The target was Cmr5, a CRISPR type III-B/RAMP module-associated protein from Kyrpidia: MQTRQQQWARDVYEKIDRVEKRSREEQKDYGRICVSFPALLHASGLCQAVAFCQAKGSAPGREHFIQFLNDLADTVGVDHSWTVAREADLVQYMRLTQRVMQAATWYKRYAEAILKVQPGED

The starting binder was a 118-residue nanobody, numbered sequentially along its chain: QVQLQESGGGLVQAGGSLRLSCAASGTTLSINDMGWYRQAPGKEREFVATIYSDGYLLYADSVKGRFTISRDNAKNTVYLQMNSLKPEDTAVYYCAVRLRDIGNPLYWGQGTQVTVSS

The site combined helices and loops of Cmr5. The binder's CDR2 met a largely polar surface: Tyr52 and Asp54 faced target Arg22, Tyr56 lay against Arg18 and Gln67, and Leu58 against Glu63, Ile66 and Gln67. From the binder's framework, Tyr37, Arg45 and Trp108 gathered around target Pro60, while Phe47 met Ser58 and Glu63. CDR3 reached target Ser23 and Glu25.

All structures and binding effects described here, however plausible, were computed rather than measured. Each trial mutated the parent sequence, meaning the best design up to that point.

## Trial 1: positions 56, 98 and 104

With Tyr56Arg, Arg98Lys and Asn104His, the binder came out far behind in the prediction. No reliable pose emerged. In the parent, Tyr56 had rested against target Arg18, so an arginine there may have brought repulsion. Asn104 had hydrogen-bonded to target Ser23, and Arg98 had only grazed Gly61.

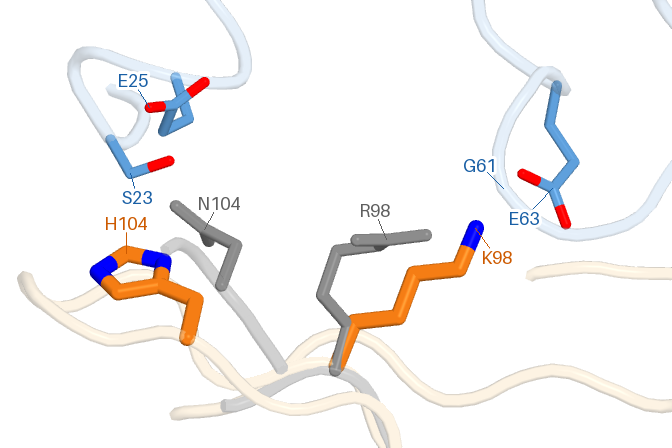
Arg98Lys and Asn104His overlaid on the parent pose near target Ser23, Glu25, Gly61 and Glu63, with old side chains gray, new ones orange and target residues blue. Each close-up shows one of several predicted models, with close polar atoms joined by dashes; the text follows the consensus of the predictions, so the two can differ.

## Trial 2: positions 50, 54 and 56

Thr50Leu, Asp54Ser and Tyr56Ile made the modelled interface deteriorate sharply, and the binder's placement became uncertain. Serine lacked the charge for Asp54's salt bridge to target Arg22, and isoleucine lacked the flat ring that had covered Arg18 and Gln67. Either loss could have mattered, as could extra bulk near target Glu63.

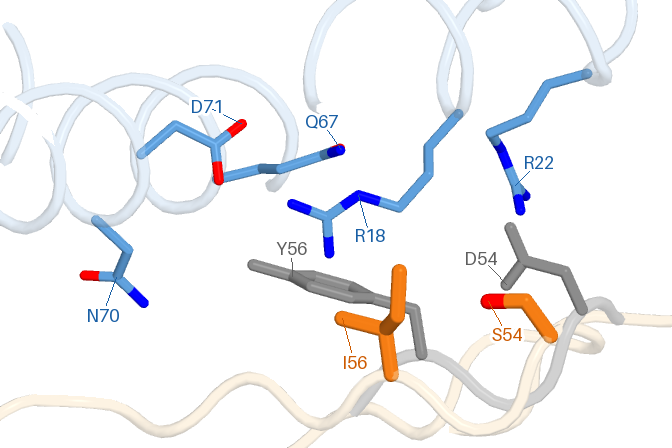
Tyr56Ile and Asp54Ser with target Arg18, Arg22 and Gln67.

## Trial 3: positions 56, 59 and 98

The variant carrying Tyr56His, Tyr59Asn and Arg98Asn fell far behind in the prediction. It docked differently: His56 left target Arg18 and Gln67 for Cys47, Asn98 lay against target Leu90 and Met94, and position 59 lost its faint contact with Ile66. These new contacts apparently made a poor substitute for the original arrangement.

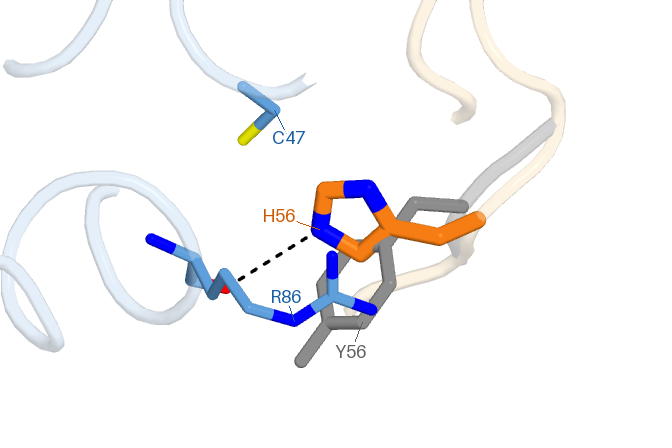
Tyr56His near target Cys47 and Arg86, with the parent overlaid on the new pose.

## Trial 4: positions 52, 98 and 100

The modelled interface deteriorated greatly under Tyr52Phe, Arg98Ser and Arg100Tyr. The complex had no dependable geometry. Phenylalanine preserved the ring that had met target Arg22 but dropped its hydroxyl, while CDR3 gave up two positive charges. Both arginines had made only marginal contacts, which left the size of the setback unexplained.

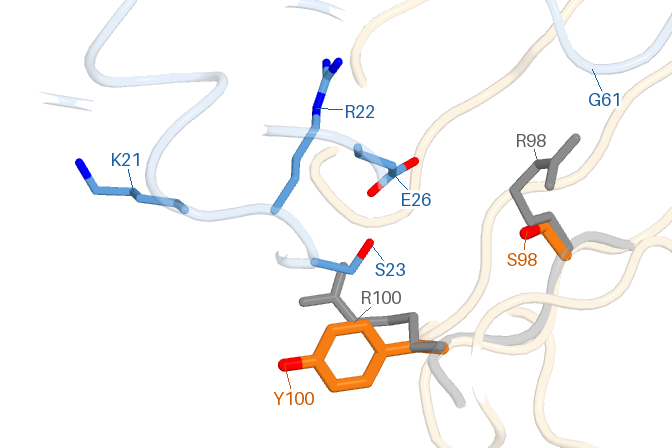
Arg100Tyr and Arg98Ser on the parent pose, near target Arg22, Glu26 and Gly61.

## Trial 5: positions 100, 101 and 104

Three CDR3 mutations, Arg100Phe, Asp101Gly and Asn104Ala, put the design far behind in the prediction. Its orientation was unresolved. Alanine could not reproduce Asn104's side-chain hydrogen bonding near target Ser23, and phenylalanine seemed ill suited to the charged surroundings of Arg22 and Glu26. Asp101 had lacked a lasting contact, but glycine may have loosened the loop.

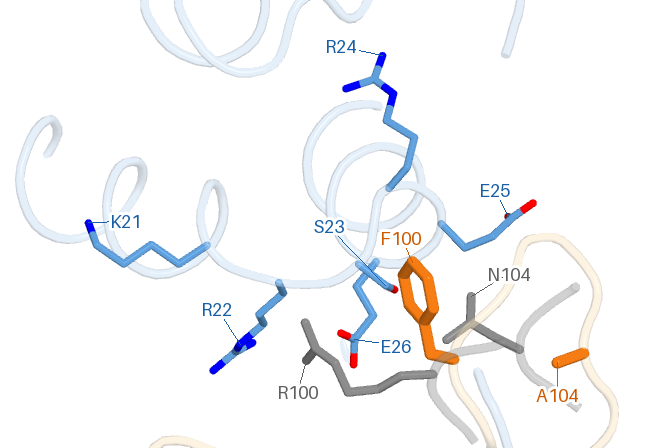
Arg100Phe and Asn104Ala on the parent pose, beside target Arg22, Ser23, Glu25 and Glu26.

## Trial 6: positions 56, 58 and 106

Tyr56Phe, Leu58Met and Leu106Ser caused a large deterioration of the modelled interface. No convincing complex formed. The first two were chemically mild, yet both altered residues resting on target Gln67, suggesting that this patch was sensitive to detail. Serine also removed a nonpolar side chain from the edge of target Pro60.

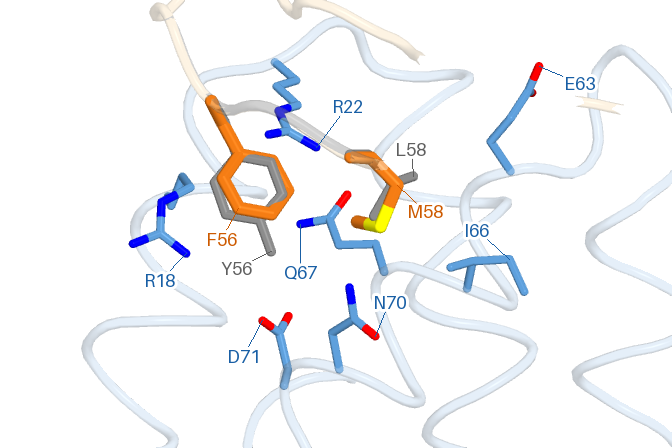
Leu58Met and Tyr56Phe on the parent pose, facing target Arg18, Glu63, Ile66 and Gln67.

## Trial 7: positions 100, 102 and 104

The prediction placed Arg100Leu, Ile102Gly and Asn104Gly far behind the parent sequence. The binder found no well-defined position. Of the three original residues, only Asn104 had made substantial contact, with target Ser23 and Glu25. Two added glycines may also have made CDR3 more flexible and so costlier to order.

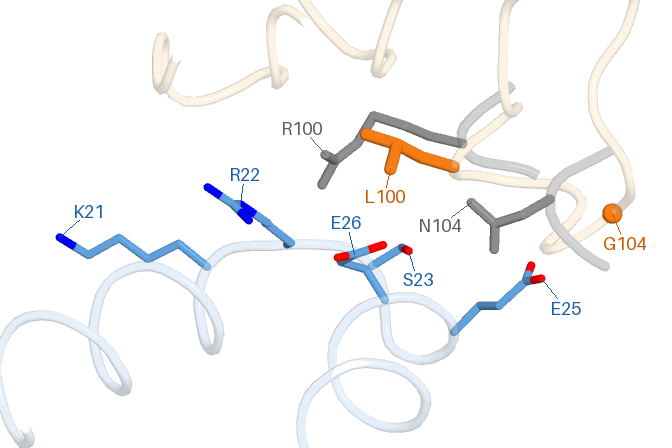
Arg100Leu and Asn104Gly with target Arg22, Ser23, Glu25 and Glu26.

## Trial 8: positions 50, 58 and 104

After Thr50Ala, Leu58Pro and Asn104Ser, the modelled interface deteriorated severely and the docking was unreliable. Leu58 had spanned target Glu63, Ile66 and Gln67. Proline, short and without a backbone NH, could have both emptied that space and distorted the binder's strand, although the other two mutations could not be excluded as causes.

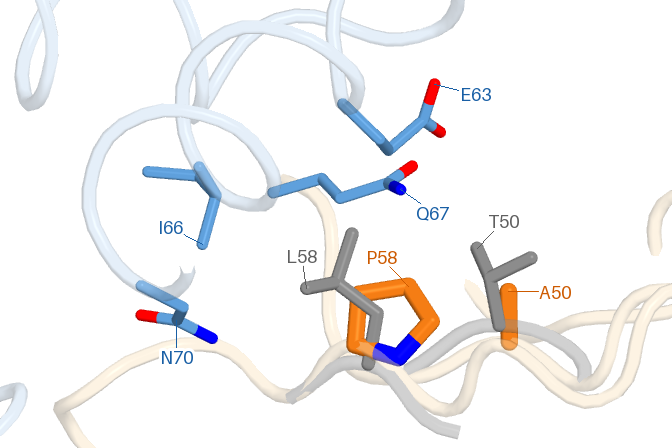
Leu58Pro and Thr50Ala on the parent pose, opposite target Glu63, Ile66 and Gln67.

## Trial 9: positions 33, 54 and 56

Asp33Gln, Asp54Gly and Tyr56Gly came out well behind in the prediction, by a large margin. Gln33 removed a negative charge near target Glu26, but the glycines merely brushed Arg22 and its neighbours, replacing a salt bridge and an aromatic contact. The binder shifted: Tyr37 gained a hydrogen bond to the backbone of target Gly61 and Leu106 settled on Pro60, while Arg45 left Pro60 and Phe47 left Ser58. The losses seemingly outweighed the gains.

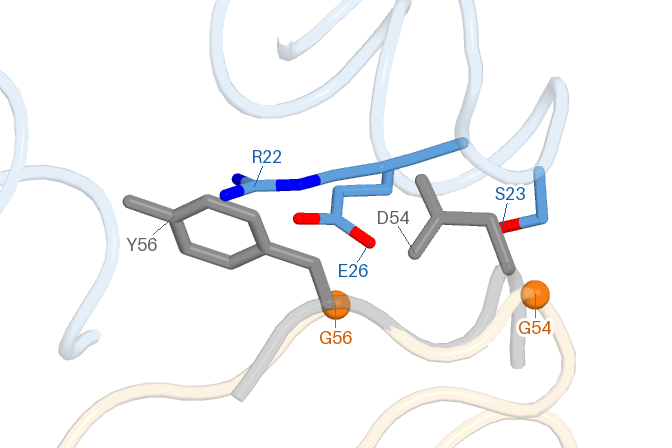
Tyr56Gly and Asp54Gly near target Arg22, Ser23 and Glu26, with the parent overlaid on the new pose.

## Trial 10: positions 59, 98 and 100

A steep deterioration of the modelled interface followed Tyr59Asp, Arg98Glu and Arg100Lys. No pose could be trusted. All three original residues had been peripheral, but the variant was markedly more negative, which may have been unwelcome near target Glu26 and Glu63.

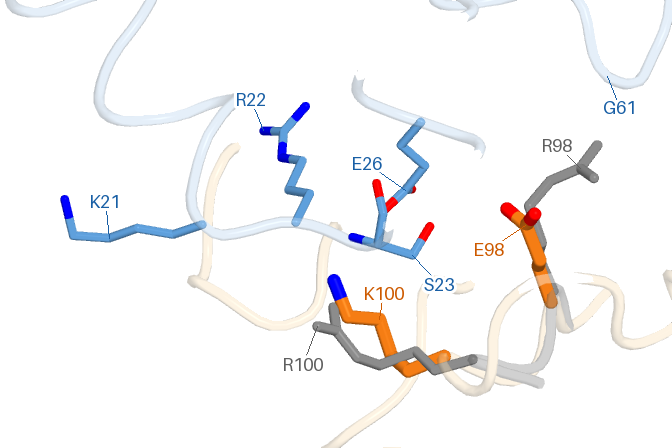
Arg98Glu and Arg100Lys on the parent pose, near target Arg22, Glu26 and Gly61.

## Trial 11: positions 33, 59 and 100

Combining Asp33Tyr, Tyr59Met and Arg100Phe left the binder far behind in the prediction. It lacked a credible binding mode. Tyrosine removed the like-charge pairing of Asp33 with target Glu26, but two new rings near that polar spot may have crowded it.

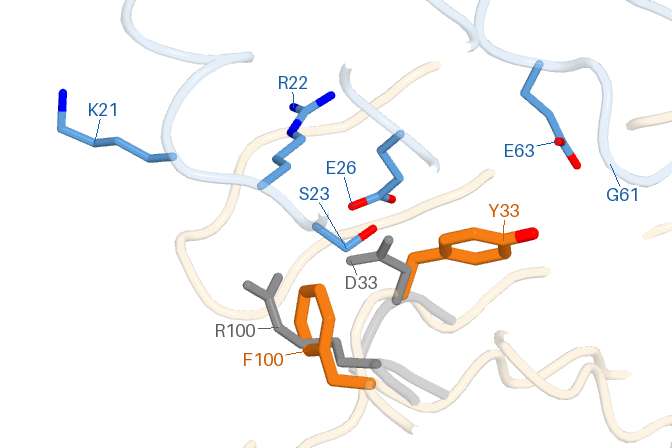
Arg100Phe and Asp33Tyr on the parent pose, with target Arg22, Glu26 and Glu63.

## Trial 12: positions 52, 100 and 104

With Tyr52Trp, Arg100Pro and Asn104Trp, the modelled interface deteriorated drastically. The binder could not be placed with assurance. Tryptophan may have been too large for Tyr52's place against target Arg22 or Asn104's beside Ser23 and Glu25, and proline would have restricted the CDR3 backbone.

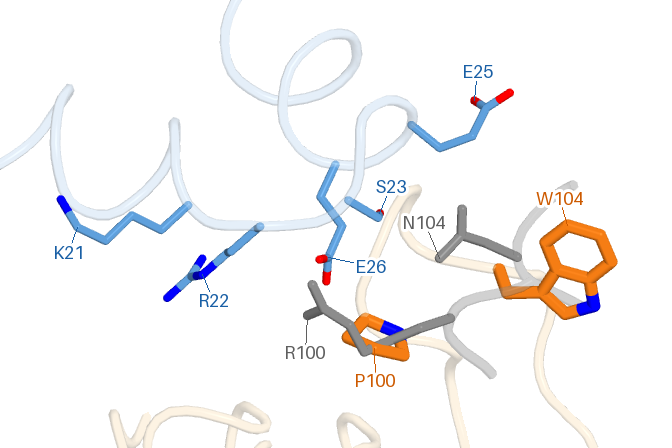
Asn104Trp and Arg100Pro on the parent pose, beside target Arg22, Ser23 and Glu25.

## Trial 13: positions 33, 54 and 100

Asp33Tyr, Asp54Leu and Arg100Gly finished far behind in the prediction. Again the pose was indeterminate. Leucine resembled aspartate in shape but could not pair with the charge of target Arg22. Any relief from removing the acid at binder position 33 was evidently insufficient.

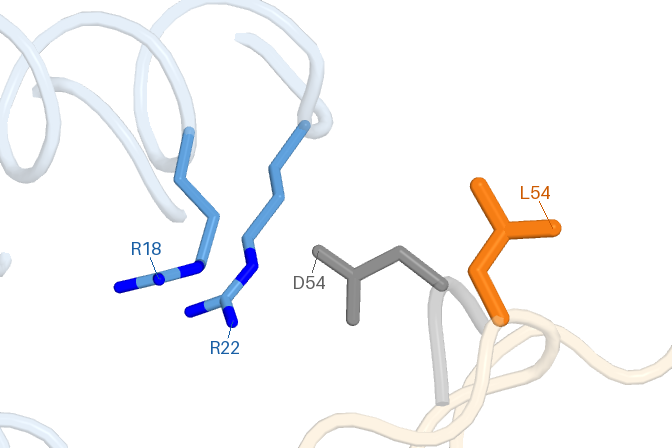
Asp54Leu on the parent pose, facing target Arg18 and Arg22.

## Trial 14: positions 50, 52 and 104

Thr50Ser, Tyr52His and Asn104Glu led to a much deteriorated modelled interface. His52 nevertheless stayed against target Arg22 and hydrogen-bonded to it, Asp33 gained a salt bridge to the same arginine, and Tyr56 bonded to target Asp71. However, Ser50 and Glu104 held no persistent contact, and Lys64 still touched target His80 but lost its hydrogen bond. Target Glu25 may have repelled Glu104. New polar bonds alone did not ensure a better design.

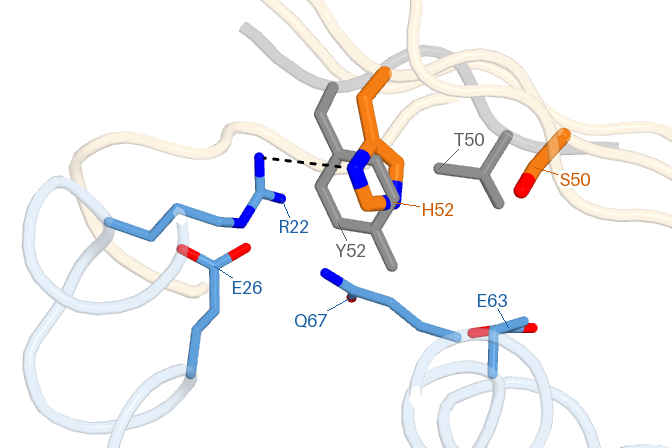
Tyr52His and Thr50Ser with target Arg22, Glu26 and Glu63.

## Trial 15: positions 54, 58 and 106

The binder bearing Asp54Trp, Leu58Tyr and Leu106Met came out far behind in the prediction. Its docking remained ambiguous. Tryptophan forfeited the salt bridge to target Arg22, and tyrosine may have overfilled Leu58's space against Glu63, Ile66 and Gln67. All mutations so far had been discarded, so the starting design remained the parent sequence.

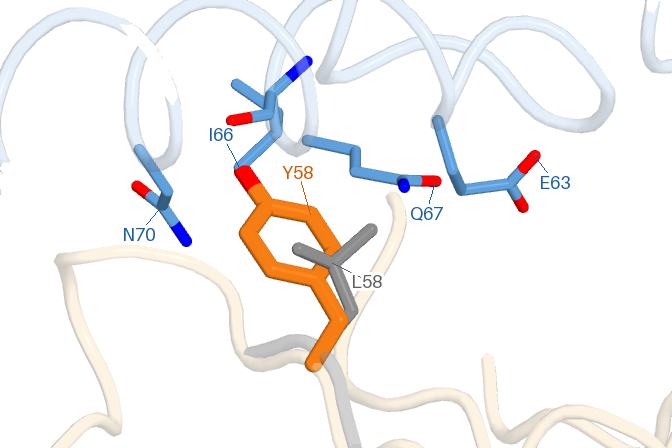
Leu58Tyr on the parent pose, against target Glu63, Ile66 and Gln67.

## Trial 16: positions 33, 100 and 101

With Asp33Asn, Arg100Ser and Asp101Glu, the modelled interface improved. None of the new residues held a steady contact with the target. Asparagine did remove the negative charge beside target Glu26 without adding bulk, and serine withdrew a positive charge from near Arg22. Elsewhere, binder Asn32 hydrogen-bonded to Glu26, Tyr56 to target Asp71, and Arg98 formed a salt bridge with target Glu63.

Reduced repulsion may have let these neighbours engage, though no single mutation could be credited. All three were carried forward into the new parent sequence.

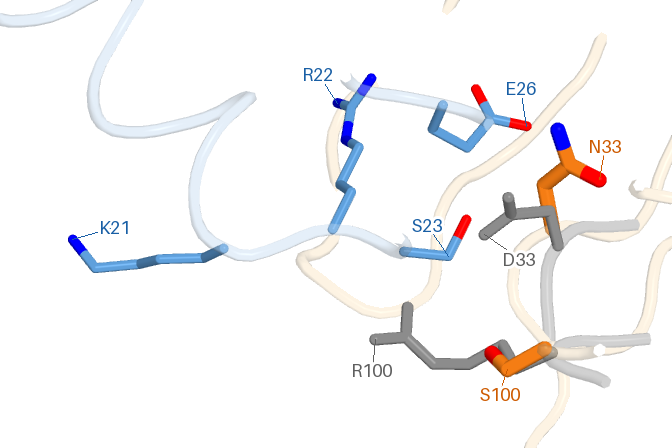
Arg100Ser and Asp33Asn with target Arg22, Ser23 and Glu26.

## Trial 17: positions 54, 58 and 106

Asp54Ser, Leu58Phe and Leu106Phe came out behind the new parent in the prediction. Locally, each gained contacts. Asp54 had only skimmed target Arg18 in this parent, whereas Ser54 touched Arg22 and hydrogen-bonded to Glu26. Phe58 added target Ile66 to Glu63 and Gln67, and Phe106 added Gly61 to Pro60.

But the binder shifted, losing Asn32's bond to Glu26, Arg45's contact with Pro60 and the backbone hydrogen bond between Phe47 and target Ser58. The larger rings may have levered the framework out of place. The mutations were dropped.

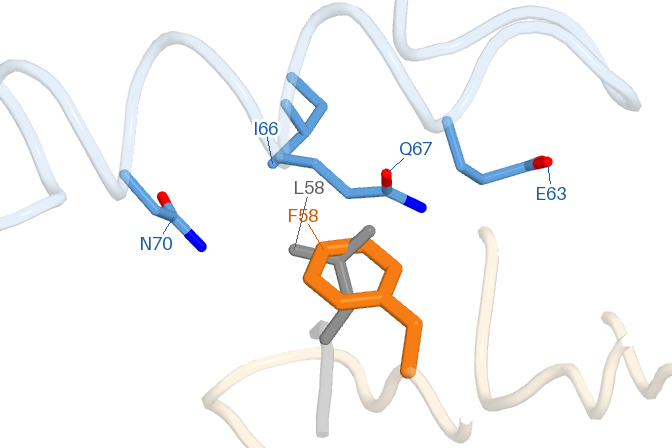
Leu58Phe with target Glu63, Ile66 and Gln67.

## Trial 18: positions 58, 98 and 103

The modelled interface deteriorated heavily with Leu58Met, Arg98Asn and Gly103Ala, and no trustworthy pose remained. Short, neutral asparagine could not maintain Arg98's salt bridge to target Glu63, and methionine altered the fit against that same glutamate. Alanine may also have constrained CDR3 near target Glu25. The parent sequence was retained.

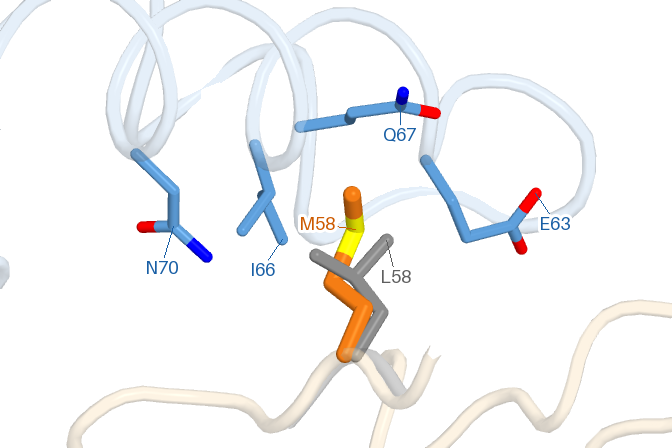
Leu58Met on the parent pose, near target Glu63, Ile66 and Gln67.

## Trial 19: positions 102, 104 and 105

Ile102Arg, Asn104Ser and Pro105Leu came out ahead in the prediction and were kept. Direct contacts did not explain why: Arg102 and Leu105 made no lasting ones, and Ser104 touched target Glu25 more lightly than asparagine had. Binder Asn33 took over from Asn32 in hydrogen-bonding to target Glu26, Arg98 bonded to the backbone of Gly61, and Tyr56 lost its bond to Asp71.

Replacing proline may have let CDR3 settle differently, and arginine may have complemented the acidic surface nearby. Asn104Ser had also appeared in trial 8, with the opposite outcome, so its effect could not be judged apart from its companions.

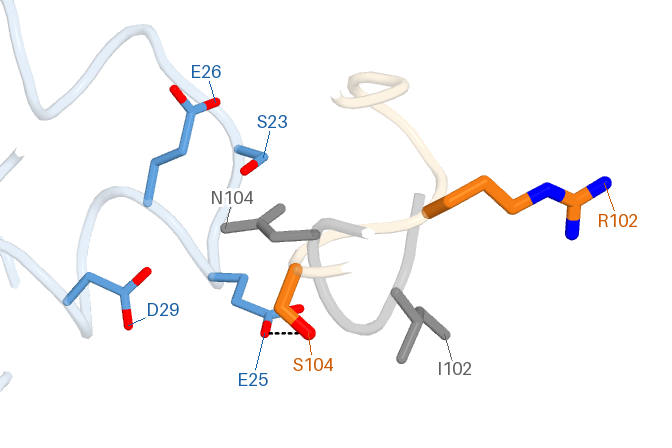
Asn104Ser and Ile102Arg with target Ser23, Glu25, Glu26 and Asp29.

## What the predictions favored

The best design overall was that of trial 19: QVQLQESGGGLVQAGGSLRLSCAASGTTLSINNMGWYRQAPGKEREFVATIYSDGYLLYADSVKGRFTISRDNAKNTVYLQMNSLKPEDTAVYYCAVRLSERGSLLYWGQGTQVTVSS

It carried Asp33Asn, Arg100Ser, Asp101Glu, Ile102Arg, Asn104Ser and Pro105Leu, and came out far ahead of the start, with a confidently predicted interface.

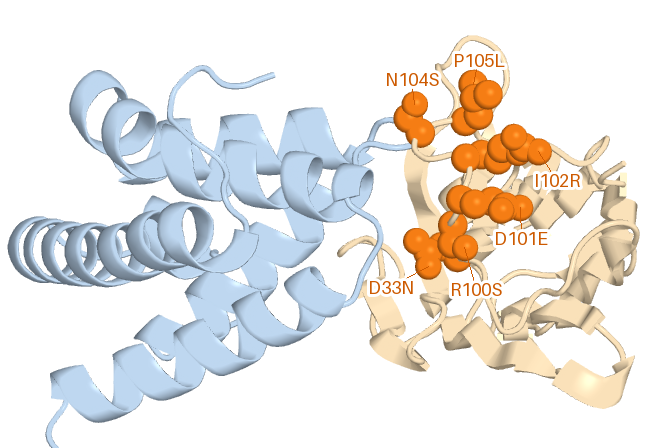
The whole final complex, with the target pale blue, the binder pale orange and side chains differing from the start as orange spheres.

The predictions favored an intact CDR2 face: Tyr52's ring against target Arg22, an acid at position 54 pairing with Arg18 and Arg22, Tyr56 over Arg18 and Gln67, and a medium-sized, branched Leu58 against Glu63, Ile66 and Gln67. Every variant that changed one of these fell behind, as did every variant lacking Arg98, whose long side chain could reach target Gly61 or Glu63. Each such change came with others, so these preferences remained inferences.

Binder Tyr37, Arg45, Leu106 and Trp108 surrounded target Pro60, Tyr37 also hydrogen-bonded to Glu63, and Phe47 made a backbone bond to Ser58. At the edge, binder Asp61 and Lys64 met target Ser81 and His80. Apart from Leu106, these were framework residues that were never mutated, but designs that slid away from their contacts fared worse.

Near target Glu25 and Glu26, the predictions favored a compact, neutral hydrogen-bonding residue at binder position 33 and small polar residues at 100 and 104. They disfavored combinations that placed acids or bulky rings against this acidic patch, stripped CDR2 side chains, or gained local contacts at the expense of the framework's seat on Ser58 and Pro60.